The target was a 3'-5' exoribonuclease from Enterobacterales, possibly a single domain of the protein, and the binder was an 86-residue minibinder.

Target sequence: MKHLMIDLETMDNKPTSAIASIGAVFFDPETGEMGEQFYQRVSLGSCVGHGLTMGSETVSWWMRQDAEARSELLNDDCLDLPLALANLESFITEHSDPSKVQVWGNGAAFDNVILRNASDKCGFADPLWYYWNDRDVRTVVELSKTLGLNVRNIIKFDGVKHHALYDAIHQAKVVSYVWMYLVKIASVK

Starting binder sequence: GLEEFYREAEDELDKLVLRLARRGKTYAQILRAFYRWAVKLYNILEKQGVSAKTFRKFLKRLEAAFERIYKKYEGIGERARRRARR

Predicted complex (target, then binder):
């Protein structure tokens, strides 16, 4: 598959944000098919040790969440940041061509930029994917409103909220729906 | 045991770093190769029941070993890069 949806749970709202978890799913927006899935918790201590940031407002927000949602921040089964990024790279290269894969974020200026900064802070020589293949869920959703679509009502969320993988799957379904809708109306004269 | 496994992993790491240094790879390139190798090691150990928490302790030791080994072979890499530029 040529499309990858990424969602992050983070501890700040900046390009430097510490990453609590990474969710990703391959998908085909032309068919709506969901492919291989990835989920990895990341050590917040490792993030801070590499110079990533934790914002007080974001920390307070997490503290107000239920214990179930806060479990996303637990260090059980987490990997240090460099290894988590290498694990994501292995996932990308196993299932796609990193020179051609189109990587979606919600938005790309958030998820994609945060991952790129994290990779740079770890000293990695090569990108996990090329920046000109960044794709943005927020732009597609905004376009869908102009088309008269209410994707929030059309595509129901299924899974655990504030879980990076379930959020990524939902976003991939939303993008796929709008994509197929656009192709359909473009084929009608 | 785990200590013996660590020593074997360190020997493999030494061979990896030397091989890449001889090919003129930079610190960043060798560092990336180290983490690619470490992911493979983690997958093997995970299948044997080693937790991510236990592996994180091993990884810290391997990261320290990586830096020592890289410095040991740094001169080889510099000479290899000079030859490649000619």
């Amino acid at each position: 598959m040529k499309h990858l949806m990424i969602d992050l749970e983070t501890m700040d709202n900046k390009p430097t944000s510490a990453i609590a978890s990474i969710g990703a799913v391959f998908f085909d927006p032309e068919t709506g098919e969901m492919g291989e899935q990835f989920y990895q918790r990341v050590s917040l201590g490792s993030c801070v040790g590499h110079g990533l940031t934790m914002g007080s407002e974001t920390v307070s927000w997490w503290m107000r969440q239920d214990a179930e949602a806060r479990s996303e921040l637990l260090n059980d089964d987490c990997l240090d940041l460099p290894l988590a990024l290498a694990n994501l790279e292995s996932f990308i290269t196993e299932h796609s061509d990193p020179s051609k894969v189109q990587v979606w974020g919600n938005g790309a200026a958030f998820d994609n930029v945060i991952l790129r900064n994290a990779s740079d802070k770890c000293g990695f020589a090569d990108p996990l994917w090329y920046y000109w293949n960044d794709r943005d869920v927020r732009t597609v959703v905004e376009l869908s409103k102009t088309l008269g679509l209410n994707v929030r009502n059309i595509i129901k969320f299924d899974g655990v909220k504030h879980h990076a993988l379930y959020d990524a799957i939902h976003q991939a379904k939303v993008v796929s729906y709008v994509w197929m809708y656009l192709v359909k109306i473009a084929s009608v004269k | 045991g785990l200590e013996e496994f660590y020593r074997e992993a360190e020997d493999e790491l030494d061979k990896l770093v030397l091989r890449l240094a001889r090919r003129g790879k930079t610190y960043a390139q060798i560092l990336r190769a180290f983490y690619r190798w470490a992911v493979k090691l983690y997958n093997i150990l995970e299948k044997q029941g080693v937790s991510a928490k236990t592996f994180r302790k091993f990884l810290k030791r391997l990261e320290a070993a990586f830096e020592r080994i890289y410095k040991k072979y740094e001169g080889i890499g510099e000479r290899a890069r000079r030859r490649a530029r000619r």

The site combined helical target residues, including Pro82, Leu83, Ala86, Asn87 and Glu89, with loops spanning Asp77 to Asp80 and Gly123 to Asp126. It offered a hydrophobic patch flanked by acidic side chains, which the binder faced with its second and third helices.

All structures and binding effects described here were computed, and none was measured. Each candidate was compared with the template, the best design up to that point.

## Candidate 1: Q29L

Q29L was expected to give a weaker binder. In helix 2, the binder's Gln29 had only grazed the target's Ala125, whereas leucine rested against it. The closer contact did not explain the decline, and glutamine stayed.

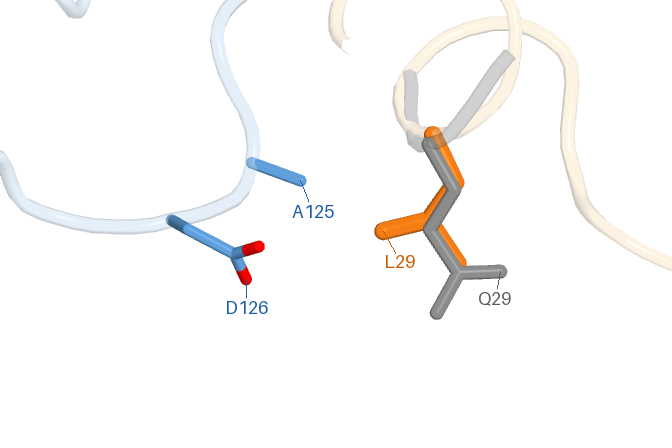
Q29L beside target Ala125 and Asp126, with the old side chain in gray, the new one in orange and target residues in blue. Each close-up shows one of several predicted models, with close polar atoms joined by dashes; the description keeps to bonds found in a majority of the models.

## Candidate 2: N43H

With N43H, a stronger binder was expected. Asn43, in the binder's helix 2, had made no lasting contact, but histidine formed a hydrogen bond to the target's Asn87. Its longer reach probably brought a polar group within range of that amide. This candidate became the template.

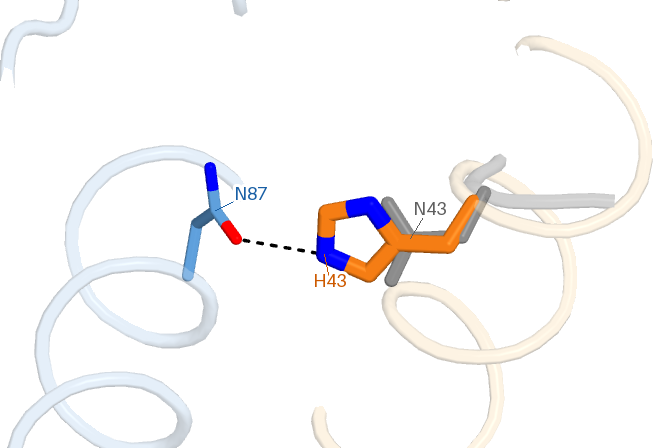
N43H with target Asn87.

## Candidate 3: A52D

The A52D candidate was expected to be a stronger binder and was carried forward. Ala52 in helix 3 had simply touched the target's Asp77. Aspartate lay along target residues Asp77 to Leu79, hydrogen-bonded to Gln40 and made a backbone hydrogen bond with Asp77. The binder's Tyr42 also reached target Asn87. These additions apparently outweighed the repulsion between the two neighboring aspartates.

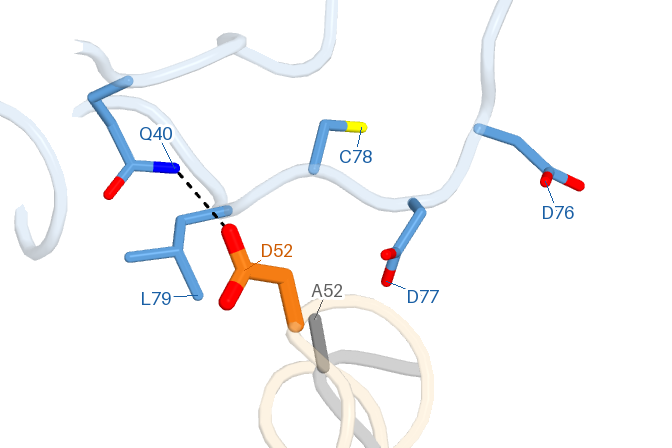
A52D with target Gln40 and Asp76 to Leu79.

## Candidate 4: R32Q/V39A

Together, R32Q/V39A were expected to make a much weaker binder. In helix 2, Arg32 had formed a salt bridge with the target's Glu89 and leaned on Phe124, while Val39 had covered target Leu83, Ala86 and Asn87. The binder shifted, leaving both new side chains brushing other parts of the target, and its Asp52 lost both hydrogen bonds. This pair alone could not show which substitution was responsible.

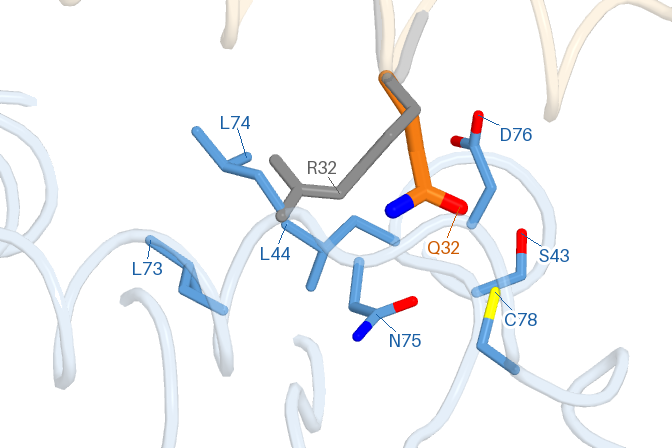
R32Q near target Ser43, Leu44, Leu73 to Asp76 and Cys78, with the template overlaid on the candidate's pose.

## Candidate 5: R32Q

R32Q alone was also expected to be a much weaker binder. The pose moved again: Gln32 skimmed the target's Ser43 to Gly45, having left Glu89 and Phe124, and the hydrogen bonds of binder Asp52 disappeared. In this template, the arginine's salt bridge seemed to help hold the binder in position, so Arg32 was kept.

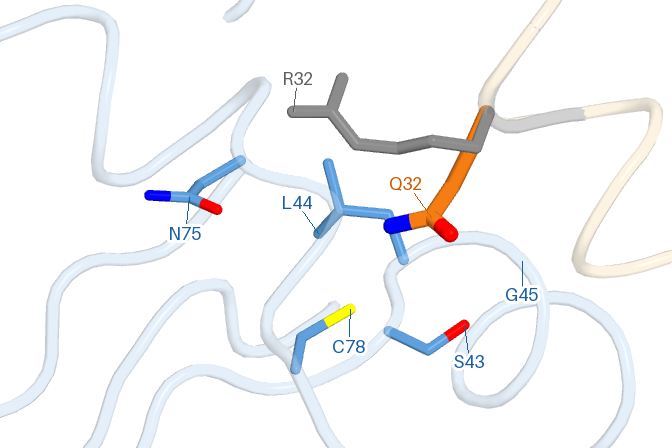
R32Q near target Ser43 to Gly45, Asn75 and Cys78, with the template overlaid on the candidate's pose.

## Candidate 6: V39A

V39A by itself left the expected binding about unchanged. Alanine kept the contact with target Ala86 but no longer reached Leu83 or Asn87. The binder's His43 lost its hydrogen bond, while its Arg56 gained contact with target Cys78. This tolerance pointed to R32Q as the main problem in candidate 4. Val39 remained.

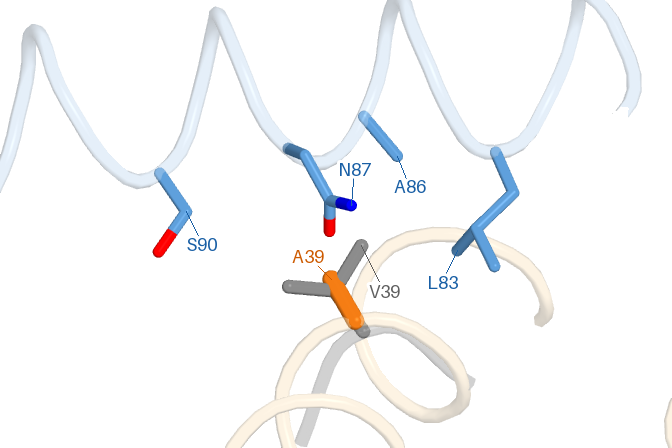
V39A with target Leu83, Ala86, Asn87 and Ser90.

## Candidate 7: R36K/H43L

A much weaker binder was expected from R36K/H43L. In helix 2, Arg36 had formed salt bridges with both Glu89 and Asp126 of the target, whereas lysine merely lay against Glu89. Leu43 could not replace histidine's hydrogen bond to target Asn87. Binder Asp52 also lost its hydrogen bonds, despite new contacts elsewhere along the target's Gly123 to Asp126 loop. Arginine's broad charged group may span two carboxylates better than lysine can, but neither substitution was tested alone.

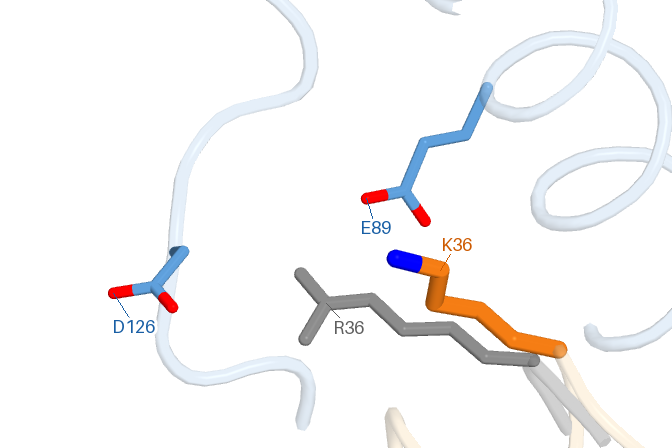
R36K with target Glu89 and Asp126.

## Candidate 8: R32Y

R32Y was expected to produce a much weaker binder. The binder adopted a different pose, with tyrosine against the target's Leu44, Gly45 and Met54, where arginine had engaged Glu89 and Phe124. As with glutamine, removing the positive charge appeared to unseat this template.

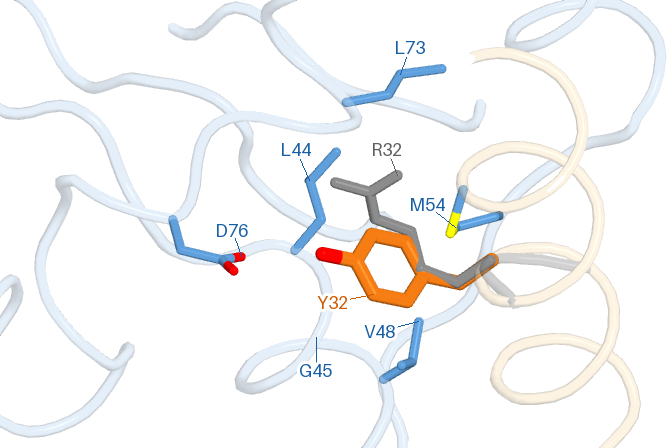
R32Y near target Leu44, Gly45, Val48, Met54, Leu73 and Asp76, with the template overlaid on the candidate's pose.

## Candidate 9: K53R

The K53R candidate was expected to bind about as well as the template. At this helix 3 position, both side chains formed a salt bridge with target Asp76 and sat against Asp76 and Asp77, with a backbone hydrogen bond to the latter. Either positive residue seemed to suit the acidic loop, and lysine was retained.

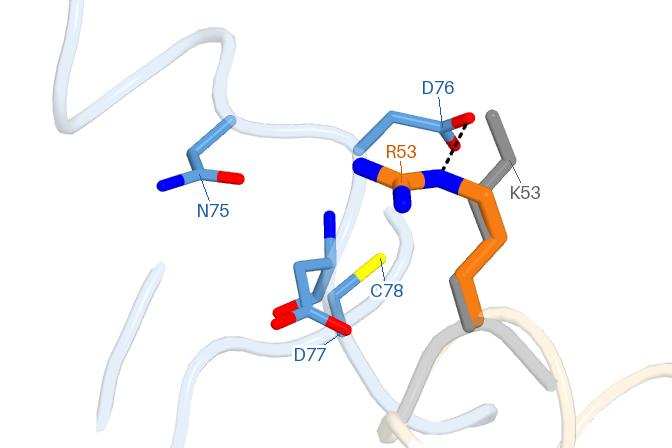
K53R with target Asn75 to Cys78.

## Candidate 10: D11R

D11R made no appreciable difference to expected binding. Neither aspartate nor arginine at this helix 1 position had sustained contact with the target, which probably explained why reversing the charge mattered so little. The template was unchanged.

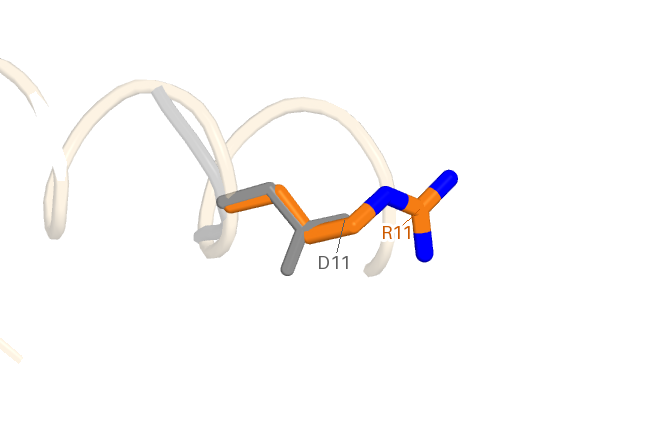
D11R, with no target residue close enough to draw.

## Candidate 11: R36K/Y42V

R36K/Y42V was expected to be a much weaker binder. In the template's helix 2, Arg36 had paired with target Glu89 and Asp126, and Tyr42 had covered Leu79, Leu83 and Asn87. The candidate could not be placed reliably, so its contacts were unknown. R36K was common to this decline and that of candidate 7, but losing the large aromatic ring could also have been costly.

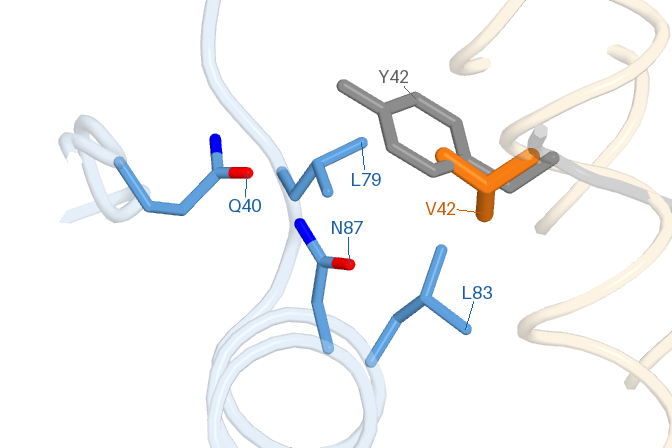
Y42V near target Gln40, Leu79, Leu83 and Asn87, with the candidate overlaid on the template's pose.

## Candidate 12: R32Q/D52A

Combining R32Q/D52A was expected to yield a stronger binder, and this became the template. Gln32 replaced arginine's salt bridge with a hydrogen bond to target Glu89, kept the Phe124 contact, lay against Asp126 and hydrogen-bonded to the backbone of Ala125 and Asp126. Binder Ala28, Gln29 and Leu31 settled against the same loop. Meanwhile, the restored Ala52 touched only target Asp77, and binder Tyr42 and Lys53 gave up some contacts.

This candidate differed from candidate 5 only at position 52, so the effect of Gln32 depended on that residue. One plausible reading was that Asp52 and Gln32 favored slightly different seatings of the binder, and that alanine let helix 2 close onto the loop.

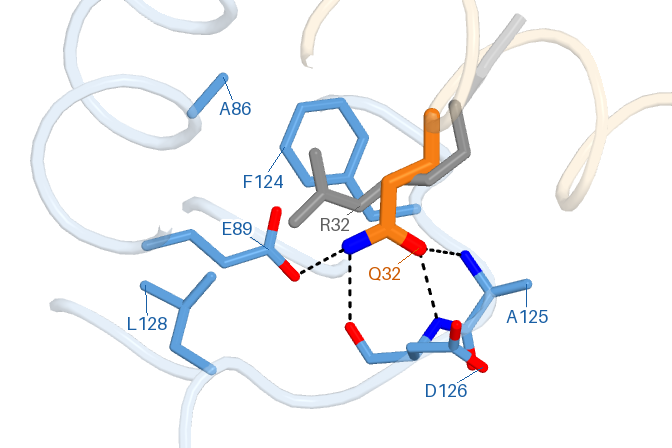
R32Q with target Ala86, Glu89, Phe124 to Asp126 and Leu128.

## Candidate 13: D11R/E12L

With D11R/E12L, the expectation was a weaker binder. Both positions lay in helix 1 and had no persistent target contact before or after, so the interface offered no explanation. D11R had been neutral on an earlier template, which cast suspicion on E12L or the combination without settling the matter. Neither was adopted.

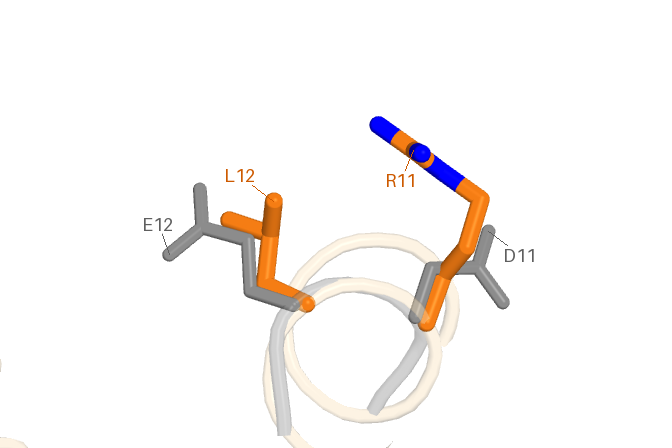
D11R/E12L, with no target residue close enough to draw.

## Candidate 14: Q32F

The Q32F candidate was expected to be a weaker binder. Phenylalanine still lay against target Glu89, Phe124 and Asp126, but the hydrogen bonds to Glu89 and the loop backbone were gone. Filling the space was apparently not enough at a spot lined with polar partners, and Gln32 stayed.

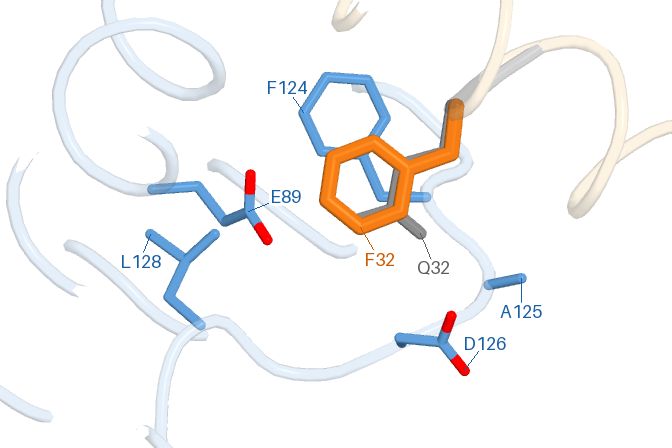
Q32F with target Glu89, Phe124 to Asp126 and Leu128.

## Candidate 15: Q29F

For Q29F, a much weaker binder was expected. Gln29 had rested on target Ala125, but phenylalanine found no stable contact, the pose shifted and binder Leu31 came away from target Gly123. Taken with Q29L, this suggested that hydrophobic replacements suited this edge of the interface poorly.

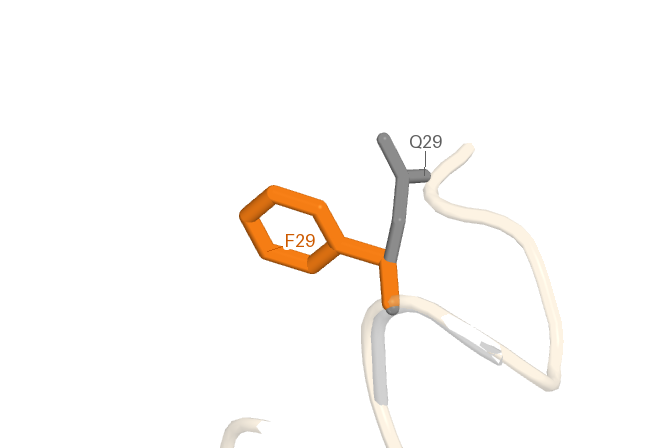
Q29F, with the template overlaid on the candidate's pose and no target residue close enough to draw.

## Candidate 16: E78R

E78R was expected to bind much like the template and was not adopted. Although in helix 3, this binder position had no regular target contact with either charge, consistent with the lack of effect.

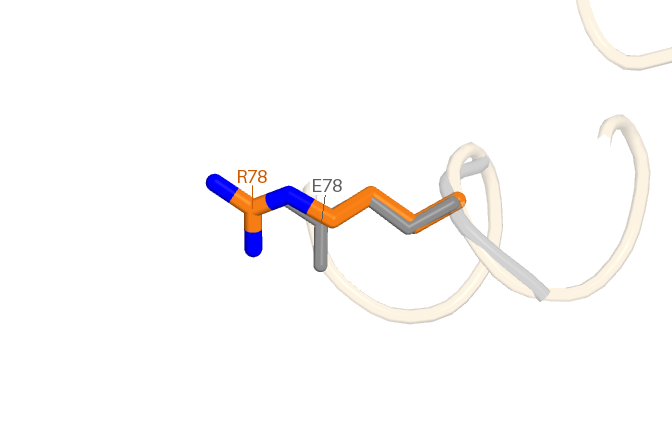
E78R, with no target residue close enough to draw.

## The best design and what the target favored

Candidate 12 was the best overall, differing from the start by R32Q/N43H. It was expected to be a much stronger binder than the starting design, and its interface was predicted with confidence.

Final binder sequence: GLEEFYREAEDELDKLVLRLARRGKTYAQILQAFYRWAVKLYHILEKQGVSAKTFRKFLKRLEAAFERIYKKYEGIGERARRRARR

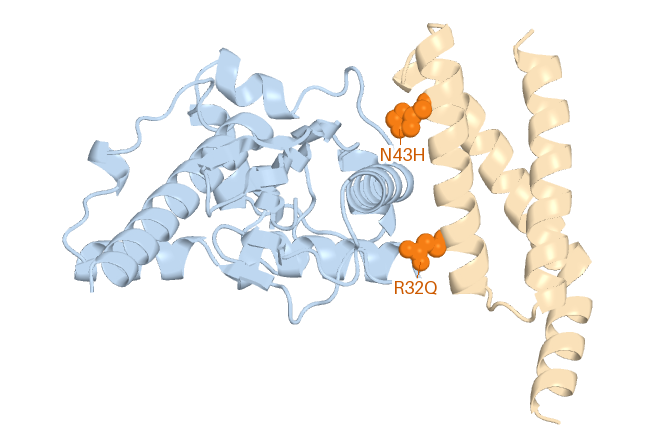
The final complex, with the target in pale blue, the binder in pale orange and side chains that differ from the start as orange spheres.

The predictions favored a hydrophobic center surrounded by well-placed polar groups. Binder Tyr35, Val39, Phe55 and Leu59 gathered around target Leu83, with Tyr42 on Leu79. Of these, only Val39 was varied alone, and it tolerated alanine. At the rim, the preferred residues were glutamine at 32, bonding to target Glu89 and the loop backbone, and histidine at 43, reaching Asn87. Binder Arg36 paired with target Glu89 and Asp126, and the unvaried Arg56 with Asp80.

Positions 32 and 52 had to be chosen together: aspartate at 52 helped alongside Arg32, but Gln32 did well with alanine there and poorly with aspartate. The predictions argued against aromatic residues at 32, leucine or phenylalanine at 29 and, less certainly, lysine at 36. Single charge reversals away from the interface brought no predicted gain.